Tuning a minibinder against the ribonuclease P protein

The binder covers a surface of the ribonuclease P protein component from Actinomycetota that takes in an exposed strand edge, the helices on either side and several nearby loops. It is a 73-residue miniprotein that meets this surface with three helices, a strand and connecting loops.

Target: MTRANGVQVQSRDVQRVFDEGRPVHGRRVVVFLASGTGAAAFVAGRKVGNAVTRNRARRILRAAWLEVAPGIGNGHDAVLVAREAIRGAKTQDLVAEMTQLLRGEITHP

Starting binder: SELEKLSRKFNKAAKKFEDNDASKKLFRKFFKAGKALVKFKEKNAGLPSISDDDLFMYIFQLSPDVSIELFRQ

Predicted starting complex, target first:
Amino acid sequence: MTRANGVQVQSRDVQRVFDEGRPVHGRRVVVFLASGTGAAAFVAGRKVGNAVTRNRARRILRAAWLEVAPGIGNGHDAVLVAREAIRGAKTQDLVAEMTQLLRGEITHP
Amino acid sequence: SELEKLSRKFNKAAKKFEDNDASKKLFRKFFKAGKALVKFKEKNAGLPSISDDDLFMYIFQLSPDVSIELFRQ
């Protein structure tokens, strides 16, 4: 899934976002956002839970990001790090949170 | 053993990274500790050489406590 026809997310893209991106701290997620080409990474650590729980957290982050990202355009790269409070959350909770956190980046047609 | 020492150092750095809101400084320490562990394995434990471009993702895959998924829109 990291590969698409001629468009591959590279390790240096993710490293750059950690190094240069501006962190935005939410209750359930930390978002690092930088100028880029639409790359994203979804990170879940031990505070989120066991492997099953971490996989669910990453899927929730991805699903929510898919809904929110078109509103900010594909000129950004992002790293999204799950926080402990993501446990028990649903995709809709993360959509609402990301929308609020990134409201200054959202363009309204 | 040296492998065990490097693994403990890596796991400690990974834990600090996640516990402290994923700061830029702690990310760099996590990556540095992971790189040391990988380089030791390449030299001493039969791990094939990993390119610098692939090293970042491999380091995340080494952590039992941190997981990552890449995605392009």

None of these binders has been made or tested, so every structure and binding outcome is a computed prediction. Each mutant is built on the running best, initially the starting binder, and compared with it. Swapped residues always belong to the binder, and the residues they touch belong to the target.

Q: Loop residue D65 packs against target R46 and pairs with its backbone. Determine whether predicted binding rises after D65E.

A: No, it stays flat, and the swap is not kept. Glutamate makes the same contacts, probably because it keeps the charge and backbone pairing needs no particular side chain.

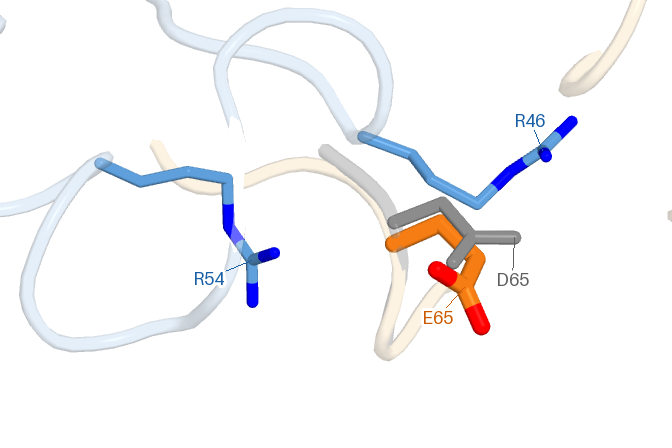
D65E near target R46 and R54, with the old side chain gray, the new one orange and target residues blue. The close-ups each come from a single predicted structure, whose polar contacts are dashed; the text follows the consensus of the predictions, so the two can differ.

Q: Helix residue F56 covers target S11, V14, Q15 and F18. The backbone of P64 hydrogen-bonds to R54, and strand residue F71 pairs with A40 and contacts F42 and L66. Should F56L, P64D and F71S go into affinity maturation?

A: They are optional, since predicted binding seems unaffected, and are left out. L56 reaches only S11 and V14, and D64 bonds to R46 instead. S71 loses L66 but keeps the pairing and hydrogen-bonds to R62, which may offset the lost packing.

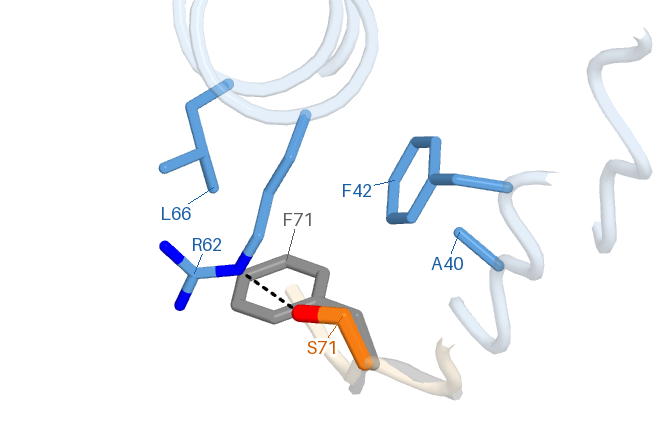
F71S with target A40, F42, R62 and L66.

Q: Helix residues F17 and F27 both rest on target F18, F27 also meets Q15, and strand residue L70 touches V9 and A41. Do F17P, F27K and L70M cost any predicted binding?

A: Yes, binding is lost in the prediction, and the mutant is dropped. It has no reliable placement on the target. Proline may disrupt the first helix while lysine brings charge to a nonpolar patch, but their effects cannot be separated.

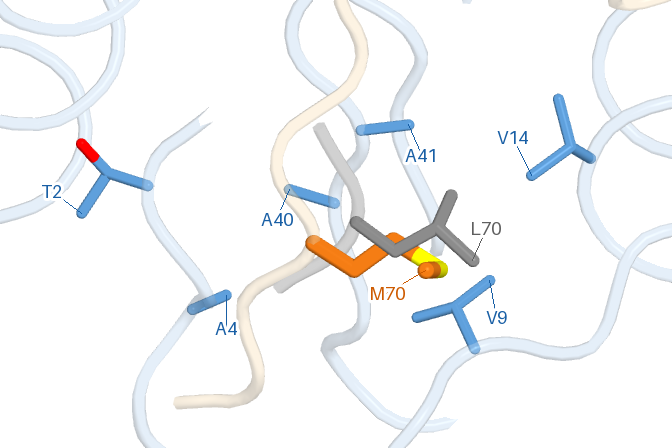
L70M with target V9, V14, A40 and A41.

Q: D21 in a loop forms a salt bridge with target R83, helix residue D53 with R12, and strand residue E69 with R58 and R62. Hypothetically, would D21R, D53E and E69K make binding worse or better?

A: Worse, by prediction, so none is kept. No convincing complex forms. Two swaps put positive charge beside target arginines, making repulsion a plausible cause.

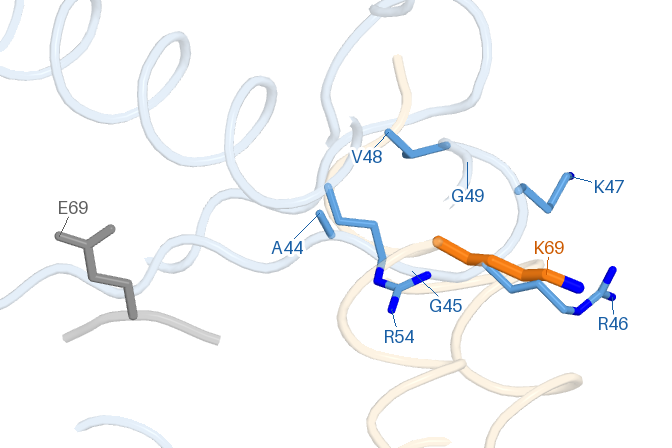
E69K, with the mutant laid onto the earlier design's pose and target A44 through G49 and R54 shown.

Q: Loop residue A22 nestles against target F32 and V81. Judge the A22S mutant: does predicted binding drop?

A: Yes, it drops, and alanine stays. The binder's position becomes uncertain. A hydroxyl probably pays to shed water in this nonpolar spot without finding a hydrogen-bond partner.

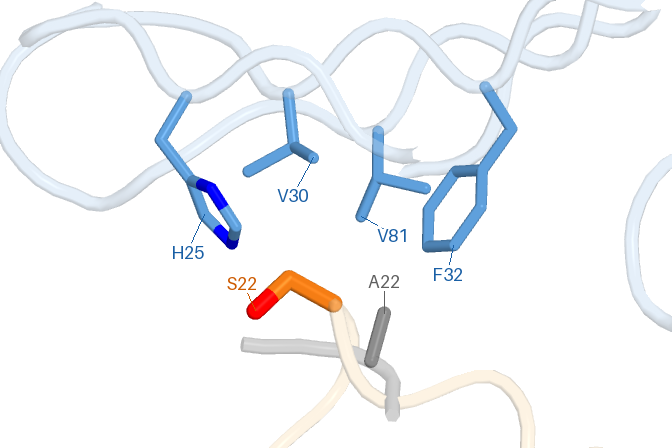
A22S with target H25, V30, F32 and V81.

Q: F56 lies along the target's S11–F18 stretch, nearby F60 grazes F18 and V43, and E69 bridges R58 and R62. Determine whether predicted binding rises after F56I, F60I and E69Q.

A: No, it falls, and the mutant is discarded. No trustworthy arrangement emerges. Losing two aromatic rings, losing the charge at 69, or both could be responsible.

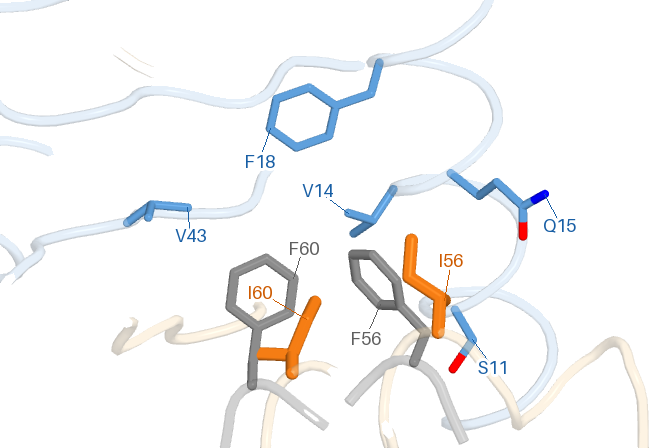
F56I and F60I with target S11, V14, Q15, F18 and V43.

Q: The F56 ring touches target S11, V14, Q15 and F18. Should F56V alone go into affinity maturation?

A: It is optional, with no apparent effect on predicted binding, and F56 stays. Like leucine, valine reaches only S11 and V14. The ring thus seems dispensable, which hints that F56I alone does not explain the previous loss.

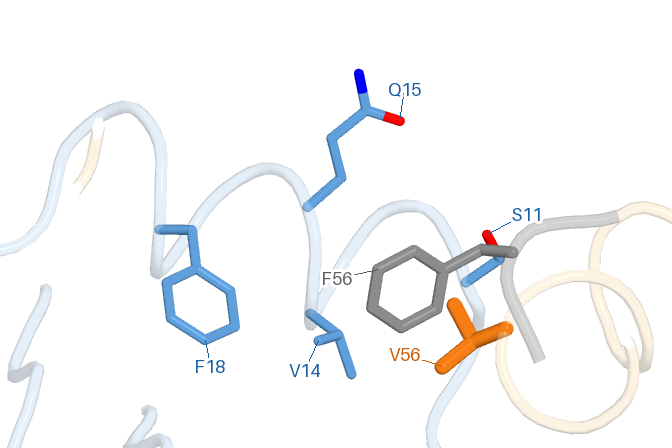
F56V with target S11, V14, Q15 and F18.

Q: Helix residue E18 lies against target G45, R46 and K47, hydrogen-bonding to the backbone of the last two. D65 pairs with R46, and strand residue I68 contacts A41 and V43. Do E18Y, D65L and I68L cost any predicted binding?

A: There is no cost; computed binding holds, and the running best is unchanged. The binder shifts: Y18 meets V43 and G45, L65 pairs with A44 in place of binder S67, and L68 keeps only A41. New nonpolar contacts may balance the lost polar ones.

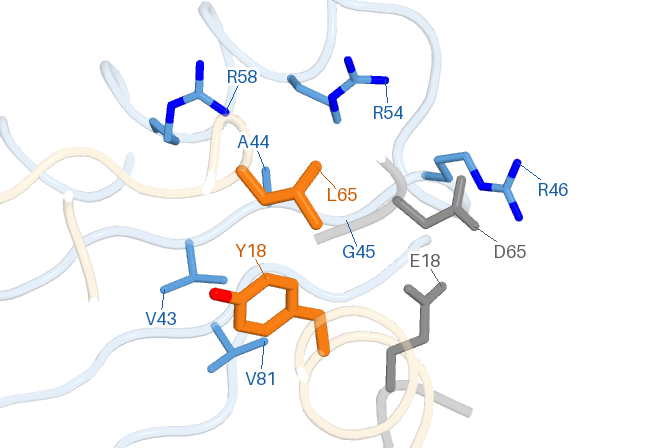
E18Y and D65L with target V43, A44, G45, R46 and R54.

Q: E18 lies along target G45 to K47, helix residue M57 brushes S11, P64 bonds to R54, and D65 pairs with R46. Hypothetically, would E18M, M57Y, P64D and D65E make binding worse or better?

A: Better, by prediction, and this becomes the running best. M18 packs against V43, A44 and G45, Y57 reaches R3, D64 only skims R46 and R54, and E65 keeps its pairing. Added packing may explain the gain. D65E is neutral alone, but none of the other three is isolated.

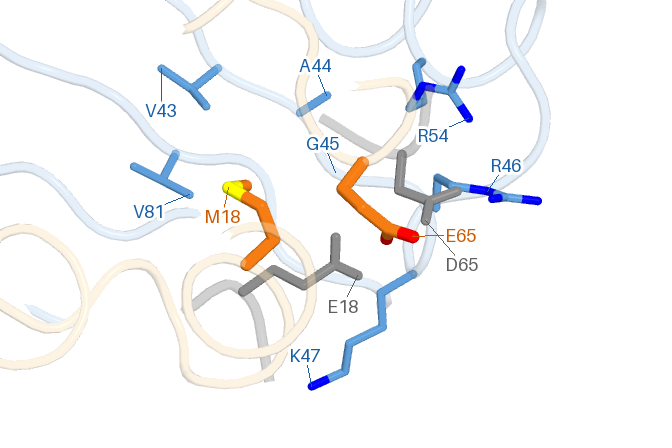
E18M and D65E with target V43, A44, G45, R46, K47 and R54.

Q: Helix residue D54 touches target M1. Judge the D54E mutant: does predicted binding drop?

A: No, it holds steady, and D54 stays. Glutamate finds no lasting partner, suggesting that the contact with the target's terminus matters little.

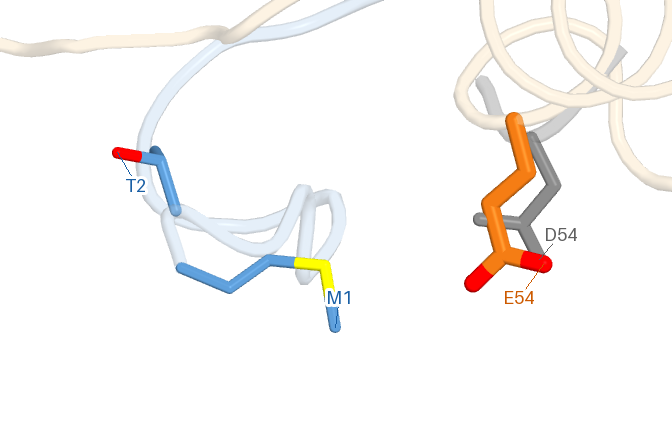
D54E beside target M1 and T2.

Q: Strand residue L70 now contacts only target V9. Determine whether predicted binding rises after L70V.

A: Yes, it rises, and V70 joins the running best. Valine touches both V9 and A41, while binder D53 gains hydrogen bonds to target S11 and binder Y57 trades R3 for the V9 backbone. Valine's compact, branched shape favors strands and may seat the binder more snugly.

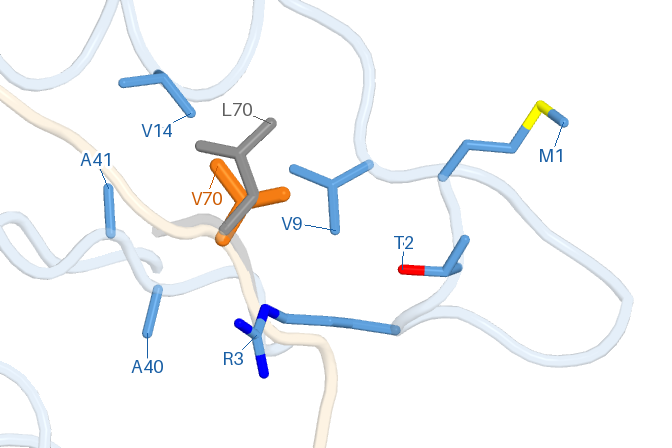
L70V with target V9, V14, A40 and A41.

Q: M18 covers target V43 to G45, A22 sits among F18, F32 and V81, helix residue F31 touches Q15, and D54 has no steady partner. Should M18F, A22E, F31L and D54T go into affinity maturation?

A: No; they seem to undermine predicted binding severely and are dropped. The complex cannot be modelled with confidence. Charge in the nonpolar site at 22 is a likely culprit, given the serine result, though the other swaps may contribute.

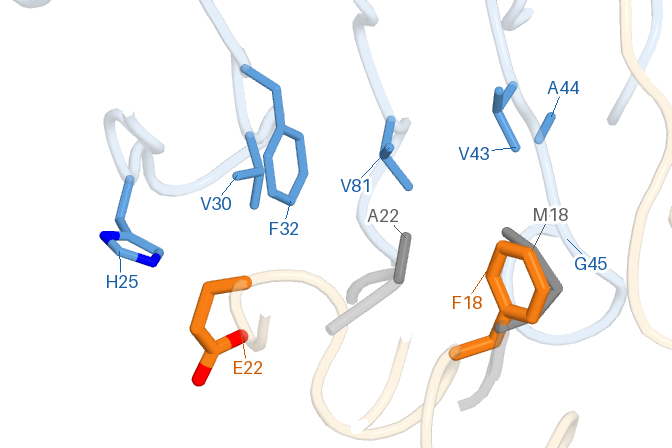
M18F and A22E with target F32, V43, A44, G45 and V81.

Q: D21 touches target V30 and bridges to R83, A22 faces F18, F32 and V81, and E69 pairs with F42 and bridges to R58. Do D21I, A22F and E69K cost any predicted binding?

A: Yes, the predicted loss is large, and none is kept. The binder has no dependable placement. Two salt bridges are removed and a bulky ring may crowd the site at 22, so the blame cannot be assigned.

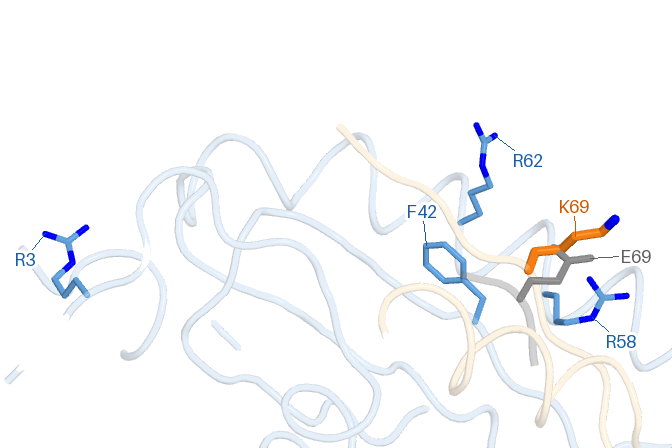
E69K with target R3, F42, R58 and R62.

Q: D53 now hydrogen-bonds with the side chain and backbone of target S11. Hypothetically, would D53N make binding worse or better?

A: Better, by prediction, and N53 enters the running best. Asparagine still bonds to both parts of S11 but adds nothing, so the contacts do not explain the gain. A neutral amide may simply be easier to bury than a carboxylate.

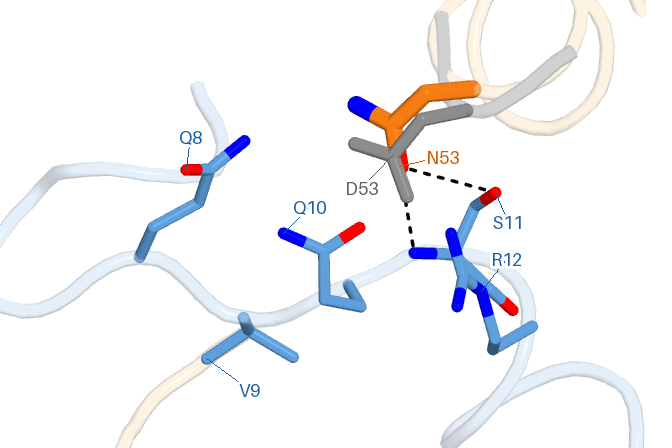
D53N with target Q8 through R12, including S11.

Q: D21 bridges to target K47 and R83, helix residue K24 touches D19, and E69 bridges to R62. Strand residue R72 bridges to D13 and hydrogen-bonds to T37. Judge the D21L, K24L, E69H and R72F mutant: does predicted binding drop?

A: Yes, it drops sharply, and the mutant is discarded. No credible complex appears. Four charges that complement the target vanish together, which probably explains the loss without singling one out.

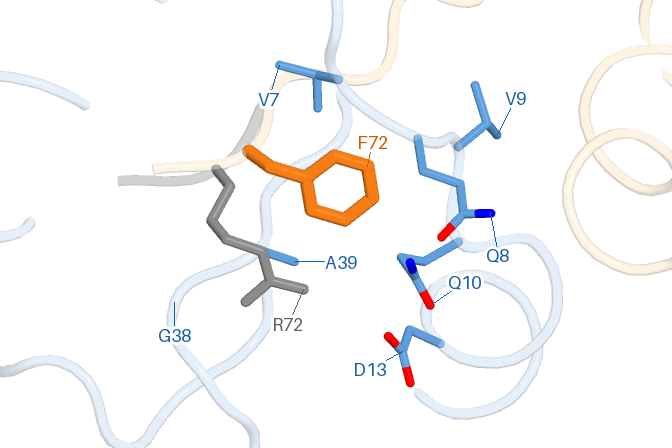
R72F with target V7, V9, D13, G38 and A39.

Q: Helix residue Q61 only grazes target M1. Determine whether predicted binding rises after Q61E.

A: No, it stays flat, and Q61 remains. Glutamate skims M1 and T2, probably too lightly for its charge to matter.

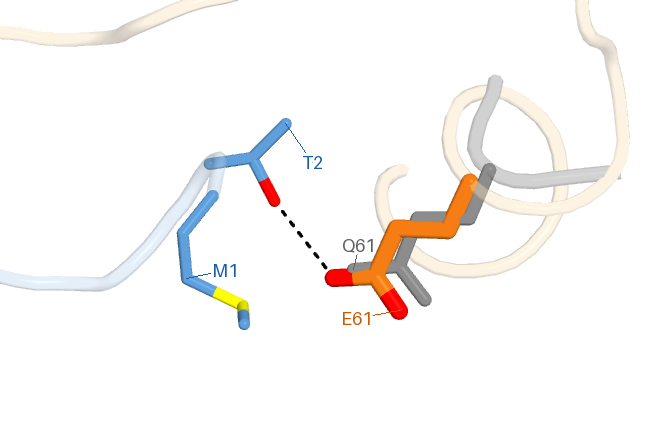
Q61E beside target M1 and T2.

Q: A22 contacts target F18, F32 and V81, and helix residue L26 has no steady partner. F71 pairs with A40 and packs against N5, F42 and L66. Should A22G, L26Y and F71I go into affinity maturation?

A: Yes; together they seem to boost predicted binding, and all are kept. G22 scarcely reaches its old neighbors and Y26 makes no lasting contact. I71 keeps A40, F42 and L66 while exchanging N5 for R62. Isoleucine's preference for strands may help, but no swap can be credited alone.

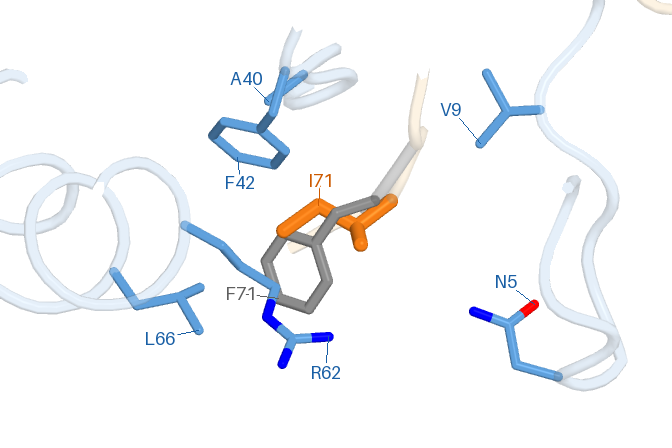
F71I with target N5, A40, F42, R62 and L66.

This last mutant is the best overall, with a confidently modelled interface and far better predicted binding than the start. It carries E18M, A22G, L26Y, D53N, M57Y, P64D, D65E, L70V and F71I.

Final binder: SELEKLSRKFNKAAKKFMDNDGSKKYFRKFFKAGKALVKFKEKNAGLPSISDNDLFYYIFQLSDEVSIEVIRQ

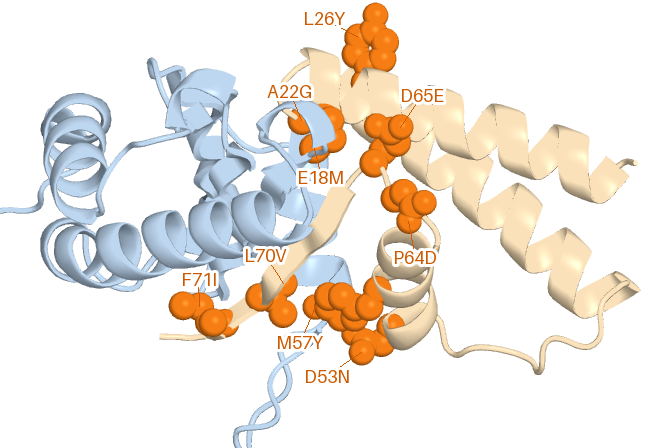
The final complex, with the target pale blue, the binder pale orange and side chains that differ from the start as orange spheres.

The predictions favor a binder whose residues 65 to 73 pair backbone to backbone with the target's edge from R46 to G38. Branched nonpolar side chains suit that strand: I68 against target A41 and V43, V70 against V9 and A41, and I71 against F42 and L66. Binder F17, F27, F56 and F60 surround target F18, though 56 tolerates leucine or valine. Methionine at binder 18 fits over target V43 and G45, and neutral asparagine at 53 is preferred beside target S11.

The predictions also favor keeping binder D21 and E69 acidic, facing the target's lysine and arginines, and binder K24, R28 and R72 basic, facing its aspartates. Every mutant altering 21 or 69 fares worse, though always alongside other swaps. Binder position 22 appears to need alanine or glycine. Avoid polar or bulky side chains there, positive charge beside the target's arginines, and proline within the first helix.